Q: Which surface of the target does this nanobody cover? The target is the flagellar protein FliJ from Enterococcus.

Target sequence: MNDIDYDQKNYQFRMRIEQLQQDQLGIKKEQRQVEEQQDAFFYLQQKEQQAYEFVLNSCETEERAIYQDRGDESLHLAKKVQLELEEQQVELQKEYRSLLDQEESINAEQTSFWKQKEGESSGT

Starting nanobody: EVQLVESGGGVVQPGGSLRLSCVASRITSSLLIMAWYRQTPGNQRDWLATILIIGFAAYADSVKGRFTVSRDNAKNTVYLQMNSLRPEDTALYYCRDFVLQYWGQGTLVTVSS

The two are predicted to dock like this:
């Protein structure tokens, strides 16, 4: 392998690693965005639950079943949203792990490339 | 089937305001848990705000104090009032129905002098 091919190969390794590191930063930004949304939704759900508790404590007996049913539906839907947001976090963590594994693989490939070049230069 | 339609986007100068609307195009939309997002080219969609059917709302830190989400349940409509707009607010804005998992097509907001 001549010096031009060697330099081009090193440039390719550097560009691949830089792209993966940018993608990793992007995933971290997405994780923070989803976490912010999770925290906000948890707050909203608590406020909604407090509102239903207030209504149940002050409503007439005839209306109690209706407000209980509405409160139960609200909790069910909130659980679905929480599960979806958790699923998004799981998928982002899987993608992050995949990018870390890809970077490790490129580093190993680069190390093997340099060891092979040293062997050739040493006259083996 | 059920579609969400965003409208109200346009071109505005820095410091200006816009109000976006999101309306369900079919009767079967619930609008129980609605959210606004935005997307710039080459980036993922960023969450901005969530509003519940009873009117409670929460915001991302990046827009808190400048954006206000509201709803008109009689019209099956959710609004995003955007004030003190900045060039970095330039994006395609989407609404989302969390219960039905629907997204709108988006409305473009451009903030430039």
């Amino acid at each position: 392998m001549n010096d031009i091919d060697y330099d081009q190969k090193n440039y390719q390794f550097r560009m691949r690693i830089e792209q993966l590191q940018q993608d990793q930063l992007g995933i971290k930004k997405e994780q923070r965005q989803v976490e912010e949304q999770q925290d906000a939704f948890f707050y909203l759900q608590q406020k909604e639950q407090q509102a239903y508790e207030f209504v149940l404590n002050s409503c007439e007996t005839e209306e109690r079943a209706i407000y209980q049913d509405r409160g139960d539906e609200s909790l069910h839907l909130a659980k679905k949203v929480q599960l979806e947001l958790e699923e998004q976090q799981v998928e982002l963590q899987k993608e992050y792990r995949s990018l870390l594994d890809q970077e490790e693989s490129i580093n190993a490939e680069q190390t093997s490339f340099w060891k092979q070049k040293e062997g050739e230069s040493s006259g083996t | 089937e059920v579609q969400l339609v965003e409208s109200g986007g346009g071109v505005v100068q820095p410091g200006g305001s816009l109000r976006l609307s999101c309306v369900a195009s079919r009767i079967t939309s619930s609008l129980l848990i609605m959210a606004w997002y935005r997307q710039t080219p080459g980036n993922q969609r960023d969450w901005l705000a969530t509003i519940l059917i009873i009117g409670f709302a929460a915001y991302a830190d990046s827009v808190k104090g400048r954006f206000t989400v509201s709803r008109d349940n009689a019209k099956n409509t959710v609004y995003l009032q955007m004030n003190s707009l900045r060039p970095e607010d330039t994006a395609l804005y989407y609404c989302r129905d969390f219960v039905l998992q629907y997204w709108g097509q988006g409305t473009l907001v451009t903030v430039s002098s």

A: It covers two helical stretches of FliJ, where hydrophobic side chains lie among glutamates, glutamines and lysines. CDR2 and several framework residues meet the first stretch, while CDR1 and CDR3 reach the second. All structures and changes in binding here are computed, not measured. Numbering is sequential along each chain and follows no antibody scheme. Each mutant is compared with its parent, the best design so far.

Q: What does F56→I do in the nanobody's CDR2?

A: Predicted binding is about the same. Phenylalanine rests against target K47, E48 and A51, whereas isoleucine meets L44 and K47. The exchange appears even, and the parent stays.

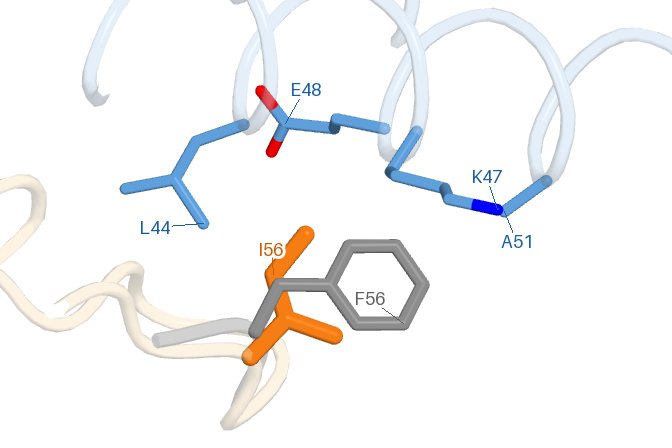
F56→I beside target L44, K47, E48 and A51, with the old side chain gray, the new one orange and target residues blue. In every panel, a dashed line is a polar contact in that particular model; some don't hold up in repeat predictions, and the text doesn't count them.

Q: What about L52→G + I53→L + I54→L, in the same loop?

A: This mutant is predicted to bind better and becomes the parent. Glycine gives up most of the old leucine's contact with target L44 and E48. However, position 53, previously without a steady partner, now touches target S74, and position 54 adds target Y52. Both new leucines hydrogen-bond through their backbones to target E48. Glycine may let the loop settle around that carboxylate, though no single mutation can take the credit.

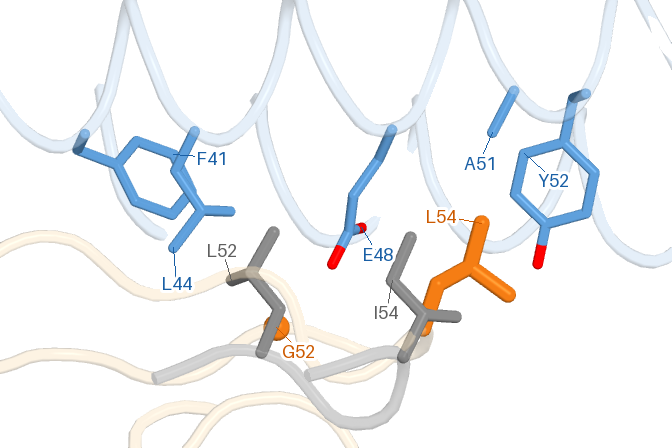
L52→G and I54→L near target L44, E48 and Y52.

Q: How does I33→Q in CDR1 fare?

A: It is predicted to bind worse. Isoleucine spans both helical stretches, touching target F41, L77 and V81. Glutamine keeps only F41, and the nanobody shifts. A polar amide probably suits this hydrophobic patch poorly.

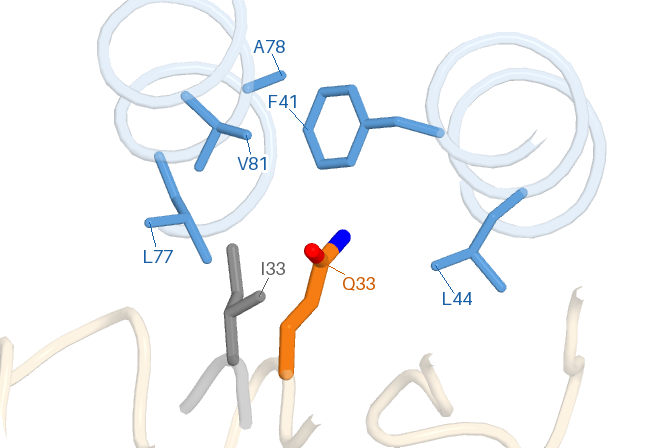
I33→Q with target F41, L77 and V81.

Q: And G52→W in CDR2?

A: Far worse binding is predicted. Glycine only grazes target L44 and E48, and with tryptophan the nanobody has no reliable placement. The large ring plausibly crowds the loop away from E48.

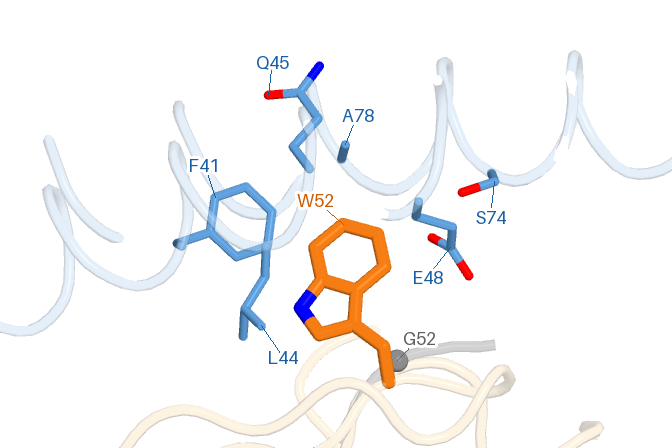
G52→W among target F41, L44, Q45 and E48.

Q: What happens with Q101→T in CDR3?

A: Predicted binding improves, and the mutation is carried forward. Glutamine's hydrogen bond to target E84 goes, and threonine hardly reaches that residue. Over in CDR2, binder G55 and F56 gain backbone hydrogen bonds to target E48. The benefit may therefore be indirect, although the contacts do not show how it arises.

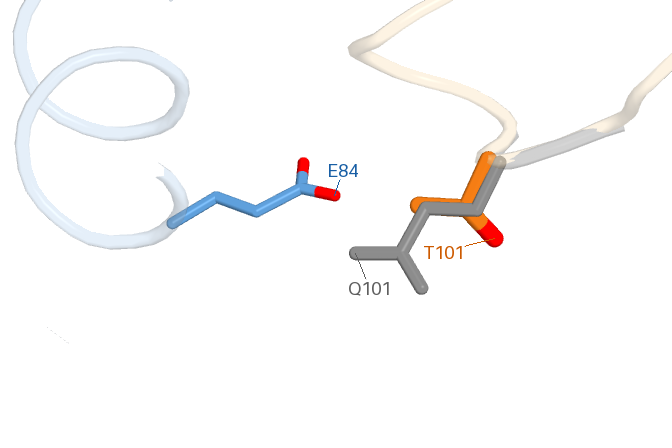
Q101→T beside target E84.

Q: What of G52→D + L54→I + F56→Y?

A: The combination is predicted to bind far worse. The parent's CDR2 holds target E48 and touches K47 and Y52, but the mutant has no dependable binding position. Aspartate could repel E48, though its effect cannot be separated from the other two.

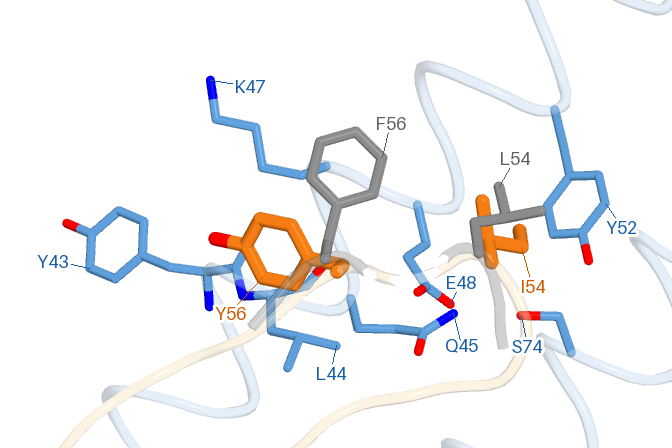
L54→I and F56→Y, overlaid on the parent's pose, near target K47, E48 and Y52.

Q: And F56→M + R96→N + F98→W, across CDR2 and CDR3?

A: The prediction is far worse binding. Methionine preserves position 56's contacts, but asparagine loses arginine's salt bridge to target E84. Tryptophan keeps target V81 while trading E84 for Q37 and F41. Despite some new contacts elsewhere, binder L32 loses target L77, binder I33 loses V81, and binder Y37 loses its hydrogen bond to Q37. The bigger ring may disturb its neighbours, but the three mutations are not tested separately.

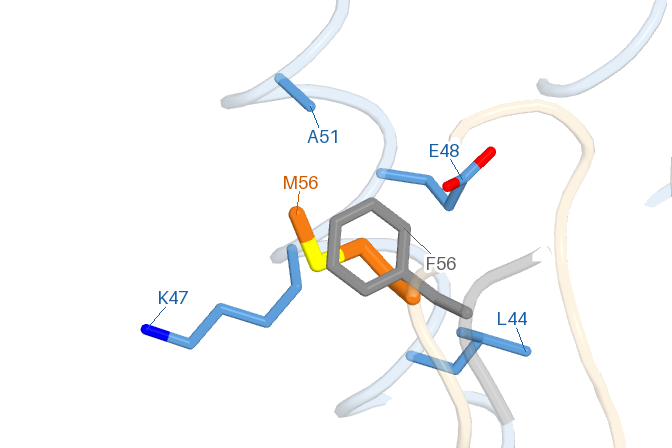
F56→M with target L44, K47, E48 and A51.

Q: How about T50→G + G52→L + L54→F?

A: This one is also expected to bind far worse, and its placement is uncertain. In the parent, binder T50 touches target L44, and binder L54 touches E48 and Y52. Removing one side chain while enlarging two probably reshapes CDR2. The starting nanobody accommodates leucine at 52, so that residue alone is no sure explanation.

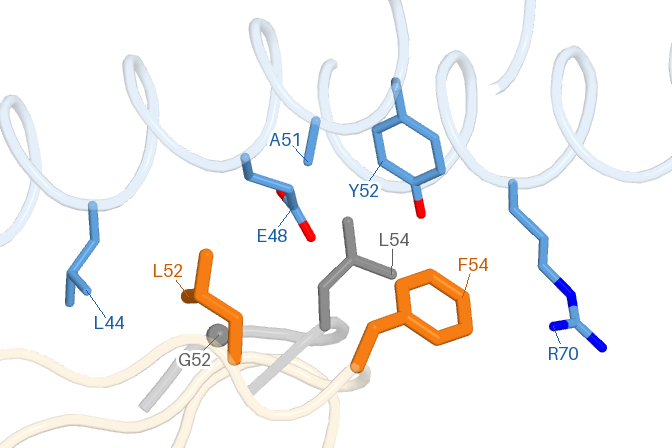
G52→L and L54→F near target L44, E48, A51 and Y52.

Q: What does L54→R do?

A: It makes predicted binding far worse. Leucine lies against target E48 and Y52, its backbone bonded to E48, whereas arginine yields no trustworthy complex. A positive charge might seem attractive beside glutamate, but this spot apparently favors compact hydrophobic packing.

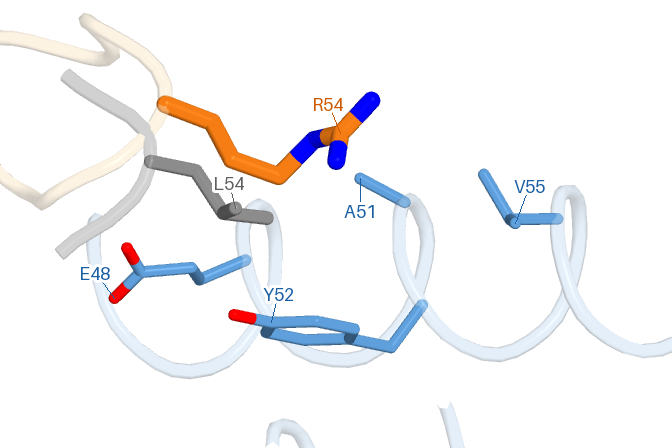
L54→R beside target E48, A51, Y52 and V55.

Q: What about F56→I on the present parent?

A: Now it is predicted to bind worse. Isoleucine touches target L44, K47 and E48 but loses the backbone hydrogen bond to E48. Binder I33, D46 and L53 also lose target V81, Q33 and L77, respectively. The starting design lacks that hydrogen bond, which may be why the same mutation is harmless there.

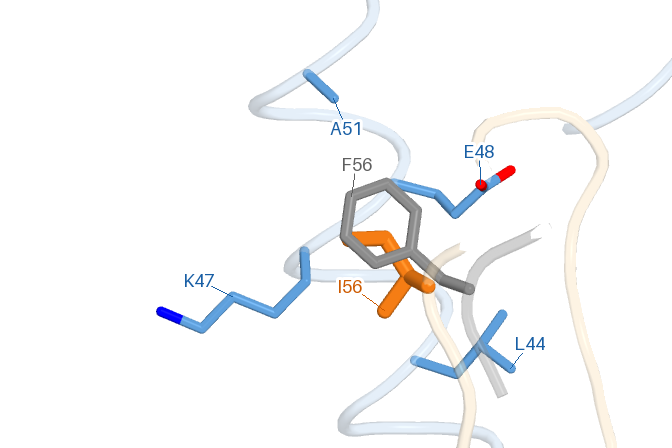
F56→I with target L44, K47, E48 and A51.

Q: And L53→V?

A: Predicted binding is essentially unchanged, so the parent stays. The shorter valine loses target S74 and L77, and binder L32 also leaves L77, but the backbone bond to target E48 survives. Side-chain packing at 53 seems dispensable.

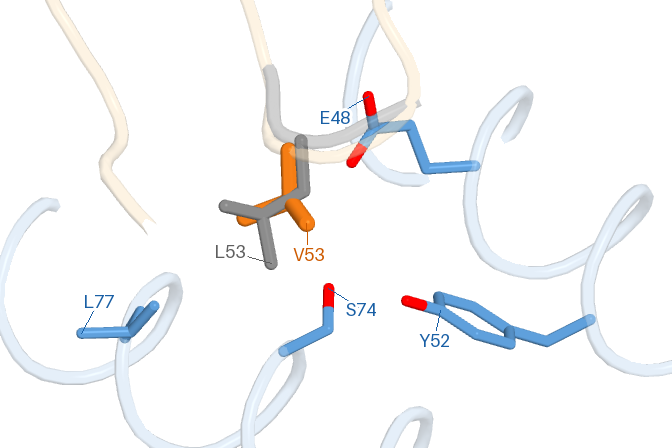
L53→V near target E48, Y52, S74 and L77.

Q: How does A57→E, further along CDR2, turn out?

A: It is predicted to bind far worse. Alanine only brushes target L44, and glutamate does little more, brushing Y43 too. Binder Y37 gains packing against target Q37, but binder I33, D46 and L53 lose target V81, Q33 and L77. Added bulk or negative charge may unsettle the wider interface, though the local contacts do not explain so large a loss.

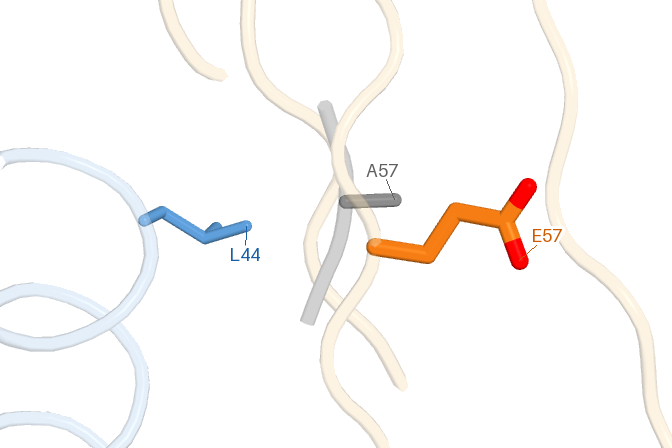
A57→E beside target L44.

Q: What about G52→R?

A: Much worse binding is expected. Glycine's light contact with target L44 and E48 gives way to a complex with no reliable arrangement. As with tryptophan, lack of room is a plausible cause, and a charge opposite to E48 does not compensate.

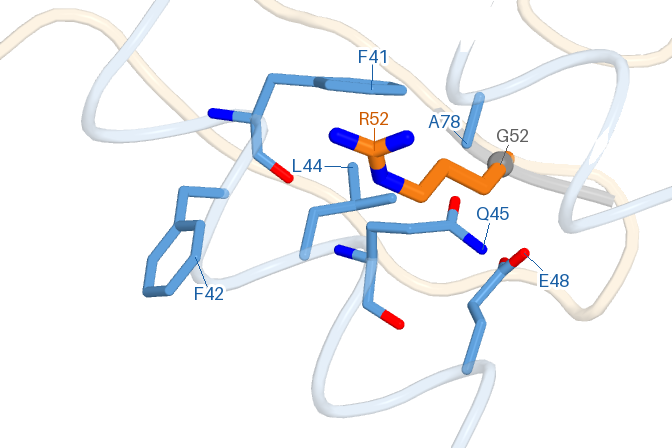
G52→R, overlaid on the parent's pose, among target F41, L44, Q45 and E48.

Q: And G52→D + G55→S + F98→I?

A: This mutant is predicted to bind far worse, and it sits differently on FliJ. Aspartate hydrogen-bonds to target Y52 but lies close to the negative E48. Position 55 loses its backbone bond to E48, and position 98 moves from target V81 and E84 to target V55 and Y67. Charge repulsion may contribute, but no one mutation is isolated.

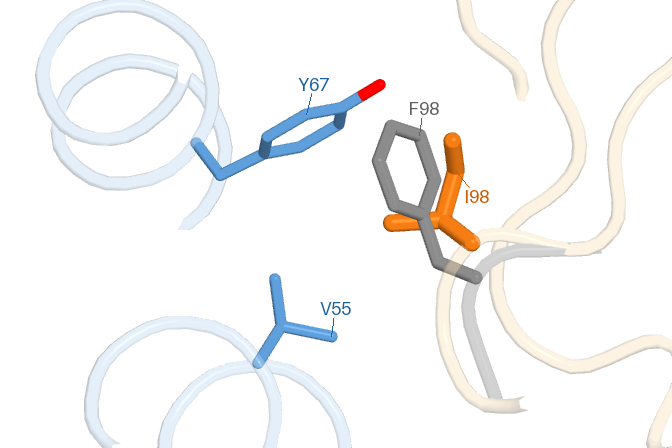
F98→I near target V55 and Y67, with the parent overlaid on the mutant's pose.

Q: What does G55→A do?

A: It leaves predicted binding about level and is not kept. Glycine's backbone bond to target E48 gives way to a faint contact. That bond seems expendable, perhaps because neighbouring residues still hold E48.

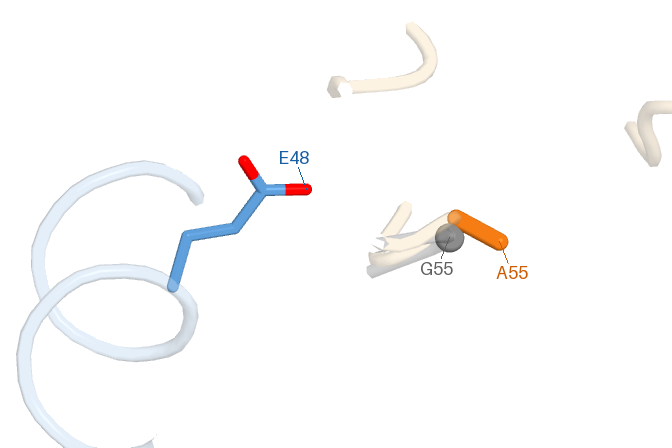
G55→A beside target E48.

Q: How about F56→Y?

A: The tyrosine mutant is predicted to bind worse. Its ring still lies against target K47 and E48, but the backbone bond to E48 disappears. Isoleucine loses the same bond on this parent, suggesting that backbone position matters here and an aromatic ring is not enough.

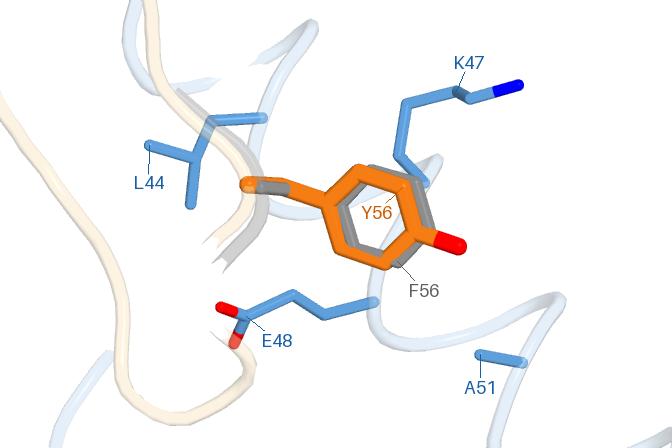
F56→Y with target L44, K47, E48 and A51.

Q: What of G52→A + L54→V + F56→I?

A: Together they are predicted to bind far worse. The parent's contacts with target K47, E48 and Y52 are replaced by no convincing arrangement. Alanine restricts the backbone more than glycine, and valine and isoleucine branch close to it, so the combination may prevent the loop from wrapping E48.

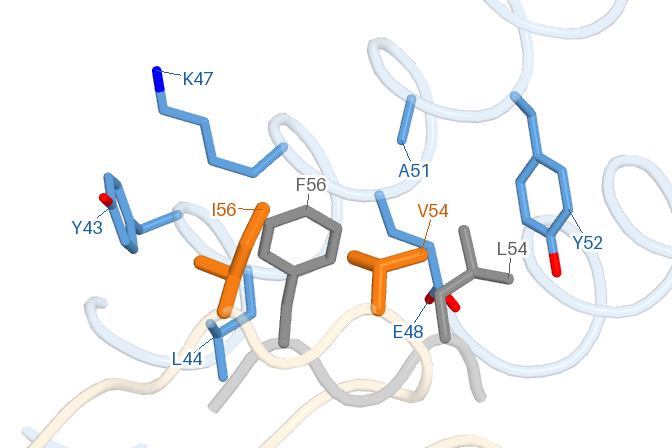
L54→V and F56→I near target K47, E48, A51 and Y52.

Q: And T50→S?

A: Predicted binding is far worse. Serine lacks just one methyl group, yet threonine's packing against target L44 nearly vanishes. Binder I33 also loses target V81, and binder L53 loses S74 and L77. That methyl may help seat the nanobody across both helical stretches.

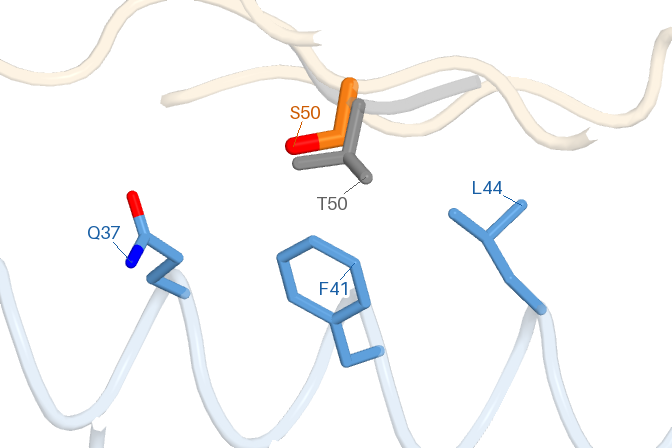
T50→S with target Q37, F41 and L44.

Q: What happens with F98→L in CDR3?

A: It is predicted to bind better and becomes the parent. Leucine keeps target V81 but drops phenylalanine's contact with E84. Binder R96 loses its salt bridge to E84, and binder L53 loses target L77. A smaller hydrophobic side chain may fit more easily, but these losses do not explain the gain.

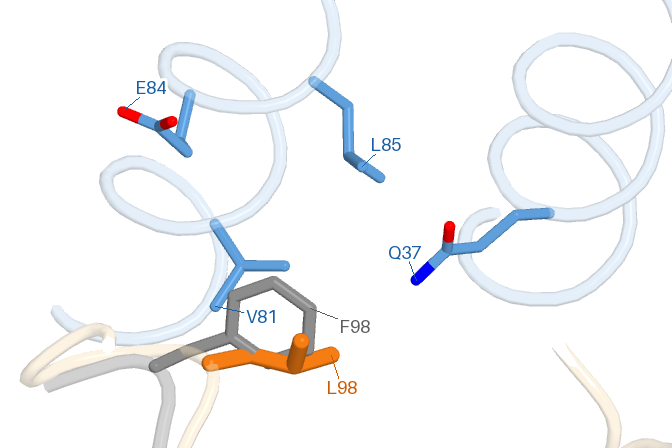
F98→L near target Q37, V81, E84 and L85.

Q: Which design is best overall?

A: The one carrying L52→G + I53→L + I54→L + F98→L + Q101→T, which is predicted to bind far better than the start, with a confidently modelled interface.

Final nanobody: EVQLVESGGGVVQPGGSLRLSCVASRITSSLLIMAWYRQTPGNQRDWLATIGLLGFAAYADSVKGRFTVSRDNAKNTVYLQMNSLRPEDTALYYCRDLVLTYWGQGTLVTVSS

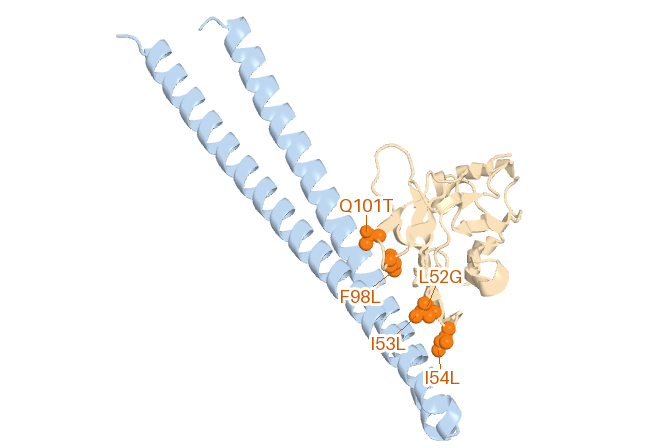
The final complex, with FliJ pale blue, the nanobody pale orange and side chains that differ from the start as orange spheres.

Q: So what does this target want from a binder?

A: The predictions favor a CDR2 whose backbone, from 53 to 56, hydrogen-bonds to target E48. That loop does best with glycine at 52, leucine at 54 against target Y52, and phenylalanine at 56 along target K47. Valine at 53 and alanine at 55 are each tolerated.

They also favor well-fitted hydrophobic contacts: binder T50 on target L44, binder I33 across F41, L77 and V81, and leucine at binder 98 on V81. Threonine is preferred to glutamine at binder 101, and polar bonds to target E84 appear optional. The framework's Y37 and W47 meet the target around Q37, though no mutant tests them.

The changes to avoid in the binder, by these predictions, are bulky or charged residues at 52, arginine at 54, isoleucine or tyrosine at 56 in the remodelled loop, glutamate at 57, glutamine at 33 and serine at 50.